# Minibinder design against a DinB superfamily protein

The target is a DinB superfamily protein from Planctomycetota.

Target sequence: MNVRAALKGQYRSALAMLRRAIEPCPPELWDGGGYPTPFWRVAYHTLYFADLYLQPTLASFKPWELHRDDYHDLPWPPGSGPAITDPYTPAQLLEYWARVNDLIDAAVDRLDLDAPESGIPWHQSMPKLEHQLHNIRHIQHHAAMLSGRLRLAGEAEVEWVRSK

Starting binder sequence: QDLEELLQMFVDALRANGMEVDEEVEEVVKSFIEKHGMKPNPESIKFLKKMAPKLGKAKFKSLESLKEALEYFAQ

Structure prediction before any mutation:
């Protein structure tokens, strides 16, 4: 069984589905559309944690150069907290998407998939391999929610990506 | 030991941010720390200290709402 090849294929597939939600998103849904948490903020949250969870540890993580503190967090309850007045643009998030997508092969190859802990403090007890499955599931979770917003608005259906 | 150190720090941070932390709330918070295997290192402490003001503002109506919020922030 080639576990690293399987992880890479599933990472690429989940990220492809996220990109397919971002690209057709119309301006009125990007920072609005009646949802408690804006489309762009869910997309950025997803990319930020995809990036982070591909790293060996939190300490080794270097955030994207355009990272802004608190933009990656989803507020609780949804819709709470001060409004963010300078959202990332679709072009900026697609640039970040490309950076994360390009990291997949090297990041997966360098991970110790036999490590008993994830290297991430709030998931410390989760083994590293299981944490990679968690990361893929987390990407797909948010990509599916964003795709759902587009479908409900009548904008697009995001095609399923089986494997890349 | 590690659990009690981290728990005390987080409880103190929650109280400083306006949350009433009784025994039931403390047990929910303790269970969260245990479940996720968190240790008293700088990264865990930073994560919990960042979370505390957000939780303190939320005004939870039930222990279940608090559990949901903790897991929401740890996704």

All structures and outcomes described here are computed, and none has been measured experimentally.

## 1. E43Y and Q75F

The double mutant E43Y/Q75F ranks far worse than the starting design, which remains the parent sequence. In the parent, E43 in helix 3 rests against target L58 and P121. The binder's C-terminal Q75 hydrogen-bonds to target H138 and H142 through its side chain, and to Y53 and H134 through its backbone. The mutant cannot be placed reliably on the target. Phenylalanine lacks glutamine's hydrogen-bonding amide, a plausible cause, but tyrosine at 43 could also contribute.

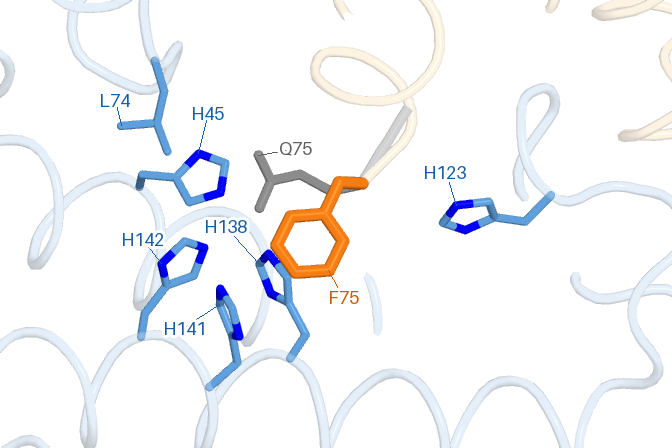
Q75F near target H45, H138 and H142, with the old side chain in gray, the new one in orange and target residues in blue. Each close-up shows one of several predicted models, with close polar atoms joined by dashes; a bond that most other predictions lack is treated as absent in the text.

## 2. K35L

K35L is predicted to be tolerated, ranking about level with the parent sequence, and is not adopted. This helix 2 residue hydrogen-bonds to target S125 through its backbone, and leucine does the same. A main-chain contact probably explains why the side chain can lose its charge with so little effect.

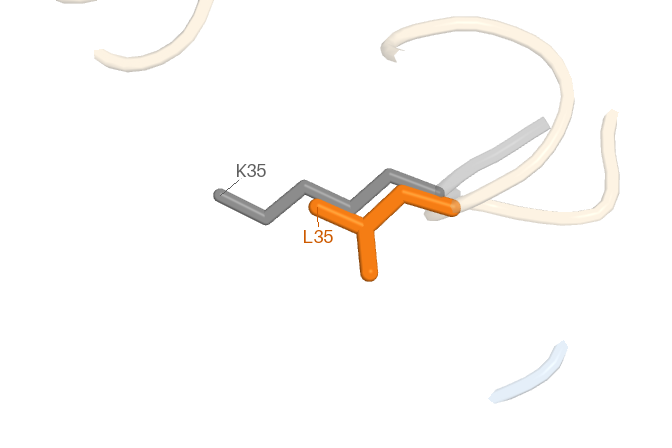
K35L, with no target residue close enough to be drawn.

## 3. F47L and E68R

Together, F47L and E68R are predicted to be severely damaging, so the parent sequence stays. Each position meets a target tryptophan in the parent: F47 in helix 3 lies against W122, and E68 in helix 4 against W76. The mutant has no dependable binding mode. Leucine removes an aromatic face and arginine reverses a charge, and either could be responsible.

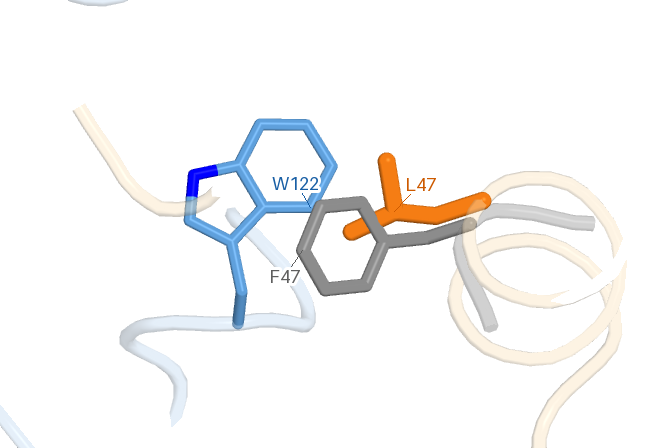
F47L beside target W122.

## 4. F73Y

F73Y ranks about the same as the parent sequence and is not carried forward. The helix 4 ring still lies against target W76, and tyrosine adds a hydrogen bond to that residue's backbone. Meanwhile, binder K50 loses its hydrogen bond to target H72, and binder F60 loses contact with W76. The gain and the losses may roughly cancel.

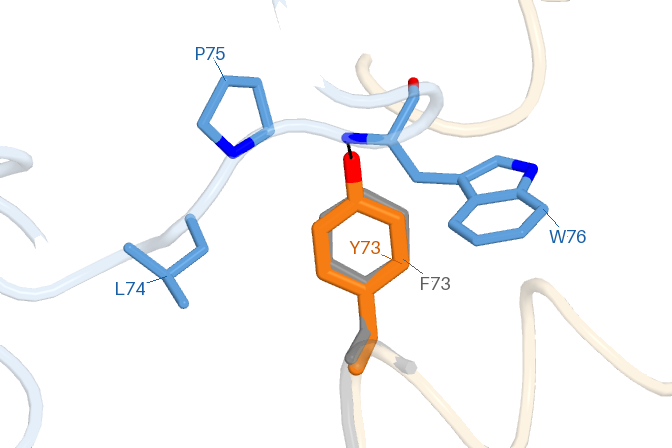
F73Y with target L74, P75 and W76.

## 5. Q75L

By the model, the Q75L mutant is far less likely to bind, and it is discarded. This single mutation leaves the complex without a credible arrangement. The parent's glutamine nestles against target H45 and H138 and hydrogen-bonds to H138 and H142. Leucine is similar in size but has no side-chain donor or acceptor, which suggests that this histidine cluster needs a polar partner.

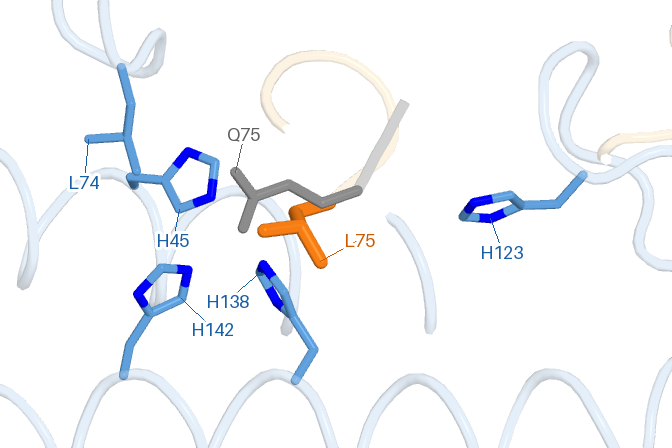
Q75L among target H45, H123, H138 and H142.

## 6. E68A and Q75L

Combining E68A with Q75L gives a mutant that badly underperforms in silico, and the parent sequence is kept. Alanine trims the side chain that meets target W76, while leucine again removes the amide facing the histidines. No reliable complex emerges. Q75L does this much on its own, so the result says little about position 68.

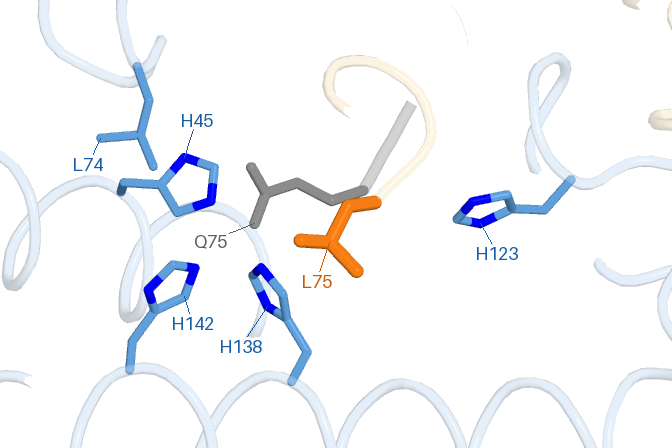
Q75L with target H45, H138 and H142 nearby.

## 7. G37H and E68M

The G37H/E68M mutant is far inferior by the score and is set aside. In the parent, loop residue G37 only grazes target Q124 and S125, while E68 contacts W76. The model cannot settle on a placement for the mutant. Glycine allows backbone angles that histidine disfavors, so the loop may be strained, but methionine at 68 cannot be ruled out.

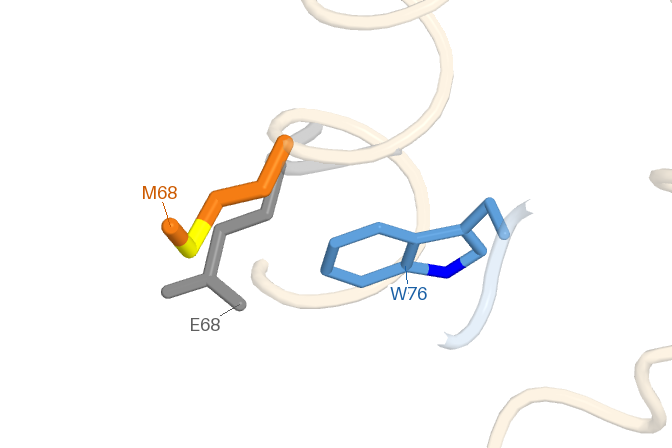
E68M beside target W76, with the mutant laid onto the parent's pose.

## 8. A69E and F73Y

A69E with F73Y ranks far below the parent sequence, which is retained. Both helix 4 positions contact target W76 in the parent, and the mutant has no trustworthy pose. Because F73Y alone is tolerated, suspicion falls on A69E or on the pairing. A longer, charged side chain may fit poorly where alanine's methyl group meets the indole ring.

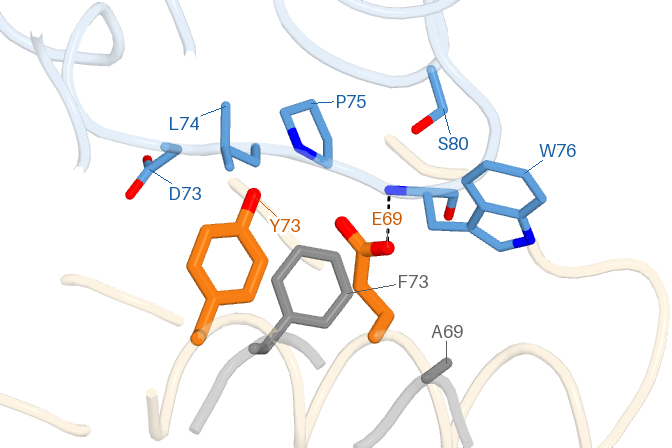
A69E and F73Y with target D73, L74, P75, W76 and S80.

## 9. H36S

H36S is predicted to be strongly advantageous and becomes the parent sequence. Serine in helix 2 gives up histidine's hydrogen bond to the backbone of target W122, but still touches that residue and keeps the main-chain hydrogen bonds to Q124 and S125. Elsewhere, binder E43 gains contact with target A59, while binder K50 loses its hydrogen bond to target H72 and its salt bridge to D73.

These contacts do not readily explain so large a gain. Possibly the smaller side chain lets the binder sit more comfortably against this target loop.

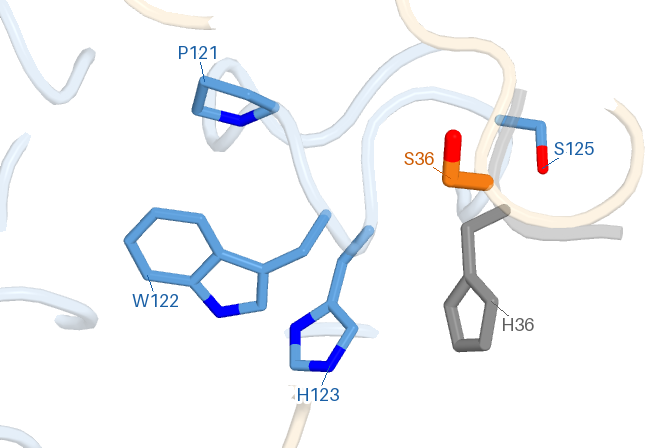
H36S with target P121, W122, H123 and S125.

## 10. K50L and A69L

The K50L/A69L mutant falls far short of the new parent sequence in silico and is dropped. In this parent, K50 in helix 3 forms a salt bridge with target D69, whereas leucine makes no lasting contact. Binder L69 still meets target W76, but binder Y72 no longer lies against target P75. Both the missing charge pair and extra bulk in helix 4 are plausible causes.

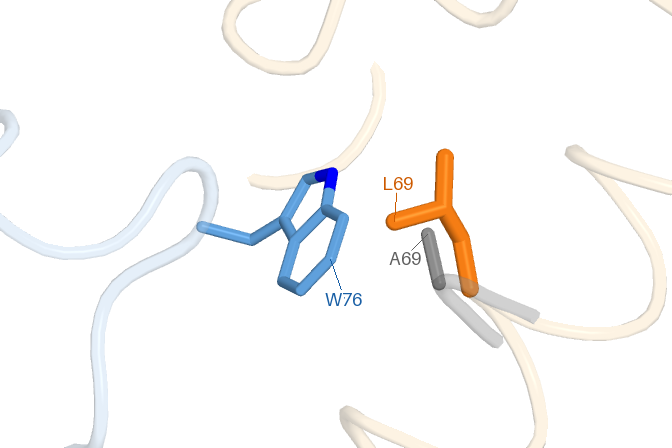
A69L against target W76.

## 11. M38V and E43L

M38V plus E43L is predicted to be highly damaging, leaving the parent sequence unchanged. The parent's loop residue M38 lies against target P121 and W122, and E43 against L58 and A59. The mutant's placement is too uncertain to read contacts from. Short, branched valine may not reach as methionine does, and leucine removes a charge, but the effects cannot be separated.

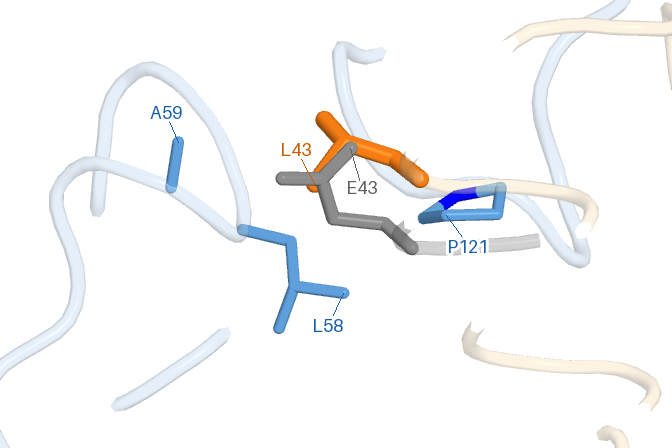
E43L near target L58, A59 and P121.

## 12. G37D and K54M

With G37D and K54M, the model finds the binder much less likely to bind, and neither mutation is kept. No dependable pose is found. Methionine cannot reproduce the salt bridge from K54 in helix 3 to target D73, and aspartate replaces the flexible glycine beside target Q124 and S125. Both mutants that replace G37 fare poorly, though each carries a second mutation.

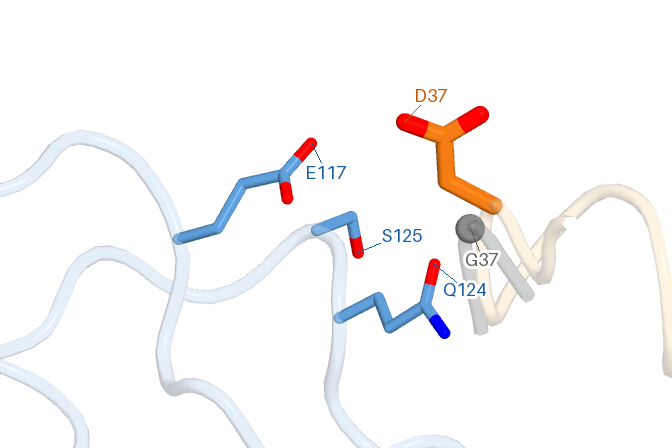
G37D with target E117, Q124 and S125.

## 13. E43S and F47A

E43S/F47A ranks much worse, so the parent sequence stands. Both mutations shorten helix 3 side chains, one facing target L58 and A59 and the other facing W122. The mutant cannot be docked with any certainty. It may simply offer too little surface here, although neither mutation is isolated.

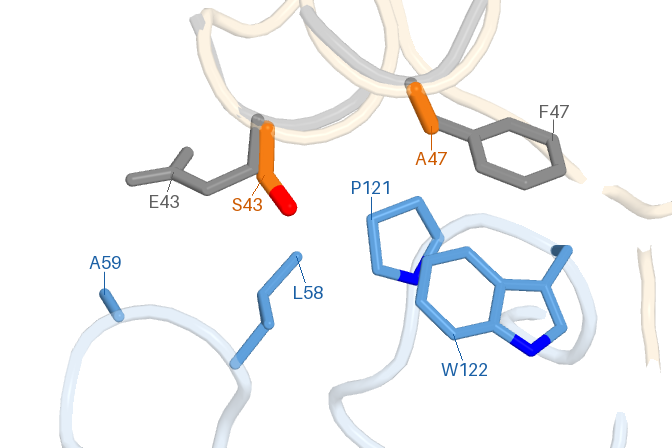
E43S and F47A near target L58, A59, P121 and W122, with the mutant laid onto the parent's pose.

## 14. S36R

By the score, S36R is greatly inferior to the parent sequence and is not adopted. Arginine retains serine's contacts and adds a hydrogen bond to the backbone of target W122, as histidine does in the starting design. Both larger residues make that bond, yet both rank well below serine. Small size therefore seems to matter more here than the extra bond.

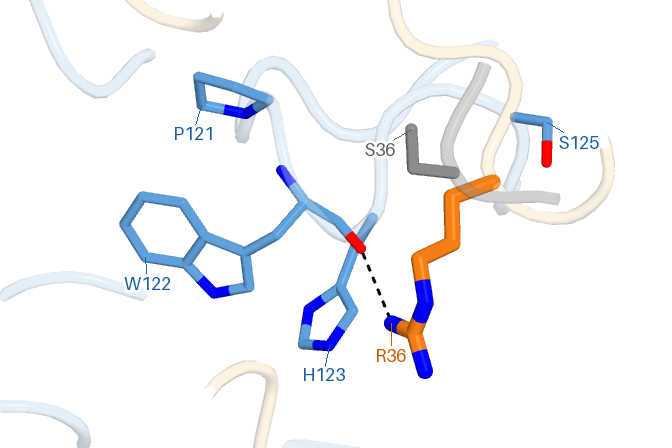
S36R beside target P121, W122, H123 and S125.

## 15. A74E

A74E underperforms in silico, and alanine is retained. At the end of helix 4, glutamate preserves the backbone hydrogen bond to target H123 but loses alanine's contact with W122. The neighboring binder Q75 also loses its packing against target H45 and H138 and its hydrogen bond to H138. The larger, charged side chain appears to unseat the terminal glutamine.

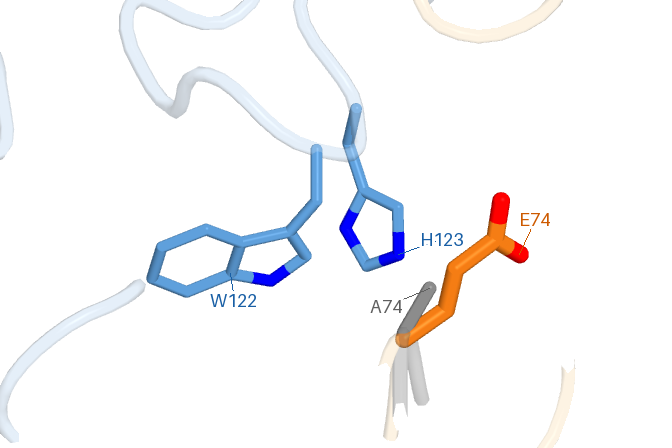
A74E with target W122 and H123.

## 16. K50P

The model rates the K50P mutant far less likely to bind, and the parent sequence is kept. The salt bridge to target D69 disappears, and proline makes no persistent contact in its place. Binder E43 gains a hydrogen bond to the backbone of target A59, while binder Y72 loses contact with target P75.

The K50L/A69L mutant shares both losses, suggesting that lysine helps hold the binder against this acidic loop. Proline may also distort helix 3.

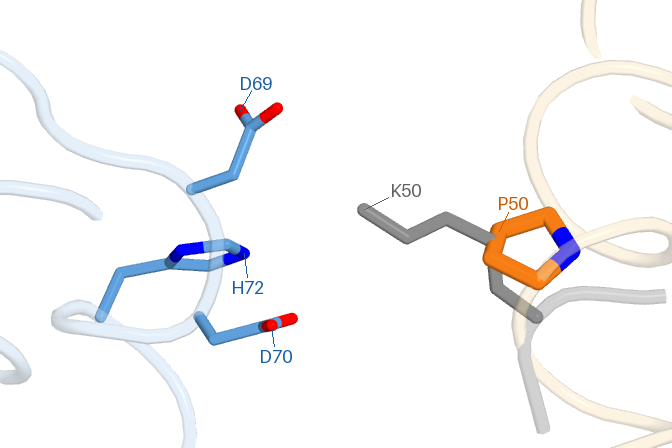
K50P near target D69, D70 and H72.

## 17. S65E and Y72H

The S65E/Y72H mutant ranks better, and both helix 4 mutations enter the parent sequence. Position 65 only brushes target W76, whether serine or glutamate. Binder H72 keeps tyrosine's packing against target L74, P75 and W76 and its hydrogen bond to the P75 backbone, and adds another to the L74 backbone. Binder Q75 also regains a backbone hydrogen bond to target H134.

A compact polar ring may suit this loop's main chain, but the gain can only be assigned to the pair.

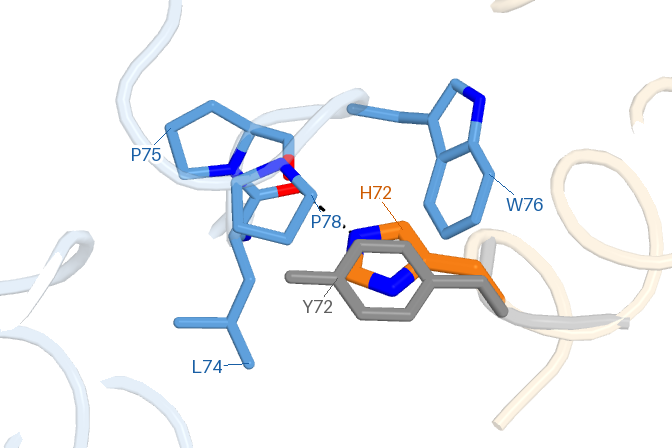
Y72H with target L74, P75, W76 and P78.

## 18. S36R and E68Q

S36R with E68Q is predicted to be damaging relative to the updated parent sequence, and neither is carried forward. Arginine again adds a hydrogen bond to the backbone of target W122, and glutamine contacts W76 as glutamate does. However, binder M38 loses contact with target W122, and binder E43 with target A59. Given its earlier result alone, S36R is the likelier cause, while the effect of E68Q remains unresolved.

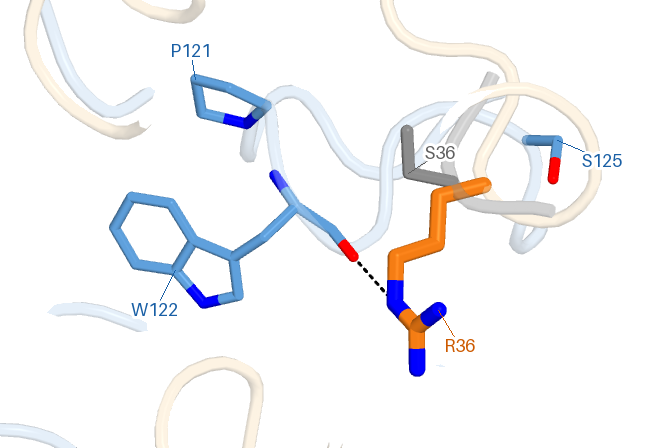
S36R with target P121, W122 and S125.

## The final design

The best design carries H36S, S65E and Y72H. It ranks far better than the starting design, and its interface is predicted with confidence.

Final binder sequence: QDLEELLQMFVDALRANGMEVDEEVEEVVKSFIEKSGMKPNPESIKFLKKMAPKLGKAKFKSLEELKEALEHFAQ

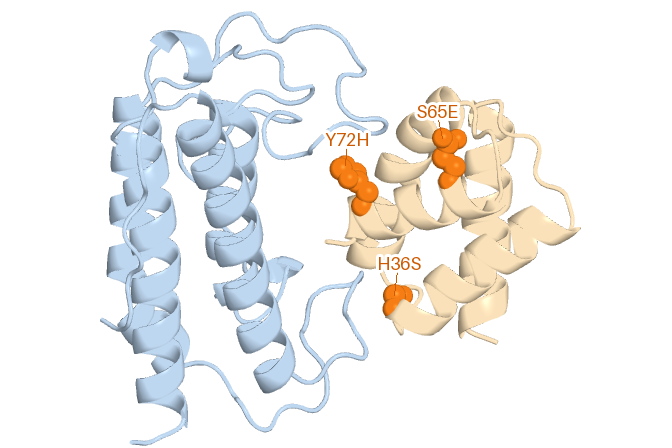
The whole final complex, with the target in pale blue, the binder in pale orange and side chains that differ from the start as orange spheres.

## What this target wants from a binder

At the target's histidine cluster, the predictions favor glutamine at binder position 75, which in the final design hydrogen-bonds to H45, H138 and H142. Every mutant with a hydrophobic residue there ranks far worse. Alanine is preferred to glutamate at the adjacent position 74.

Along the target loop from P121 to S125, the predictions favor small serine at binder position 36 over histidine or arginine. Position 35 binds through its backbone and accepts leucine. Binder M38 and F47 cover target W122, and binder E43 meets target L58 and A59. These three and G37 are safest left alone, although they are only changed in double mutants.

Around target W76, the modelled interface relies on binder F60, E68, A69, H72 and F73. Position 73 accepts either phenylalanine or tyrosine, position 69 appears best kept small, and histidine at 72 is favored together with glutamate at 65. Binder K50 and K54 supply positive charges for target D69 and D73, and mutants that remove either rank far worse.

Overall, the predictions favor preserving the polar terminus, the tryptophan packing and the salt bridges, and they argue against adding bulk merely to gain a hydrogen bond.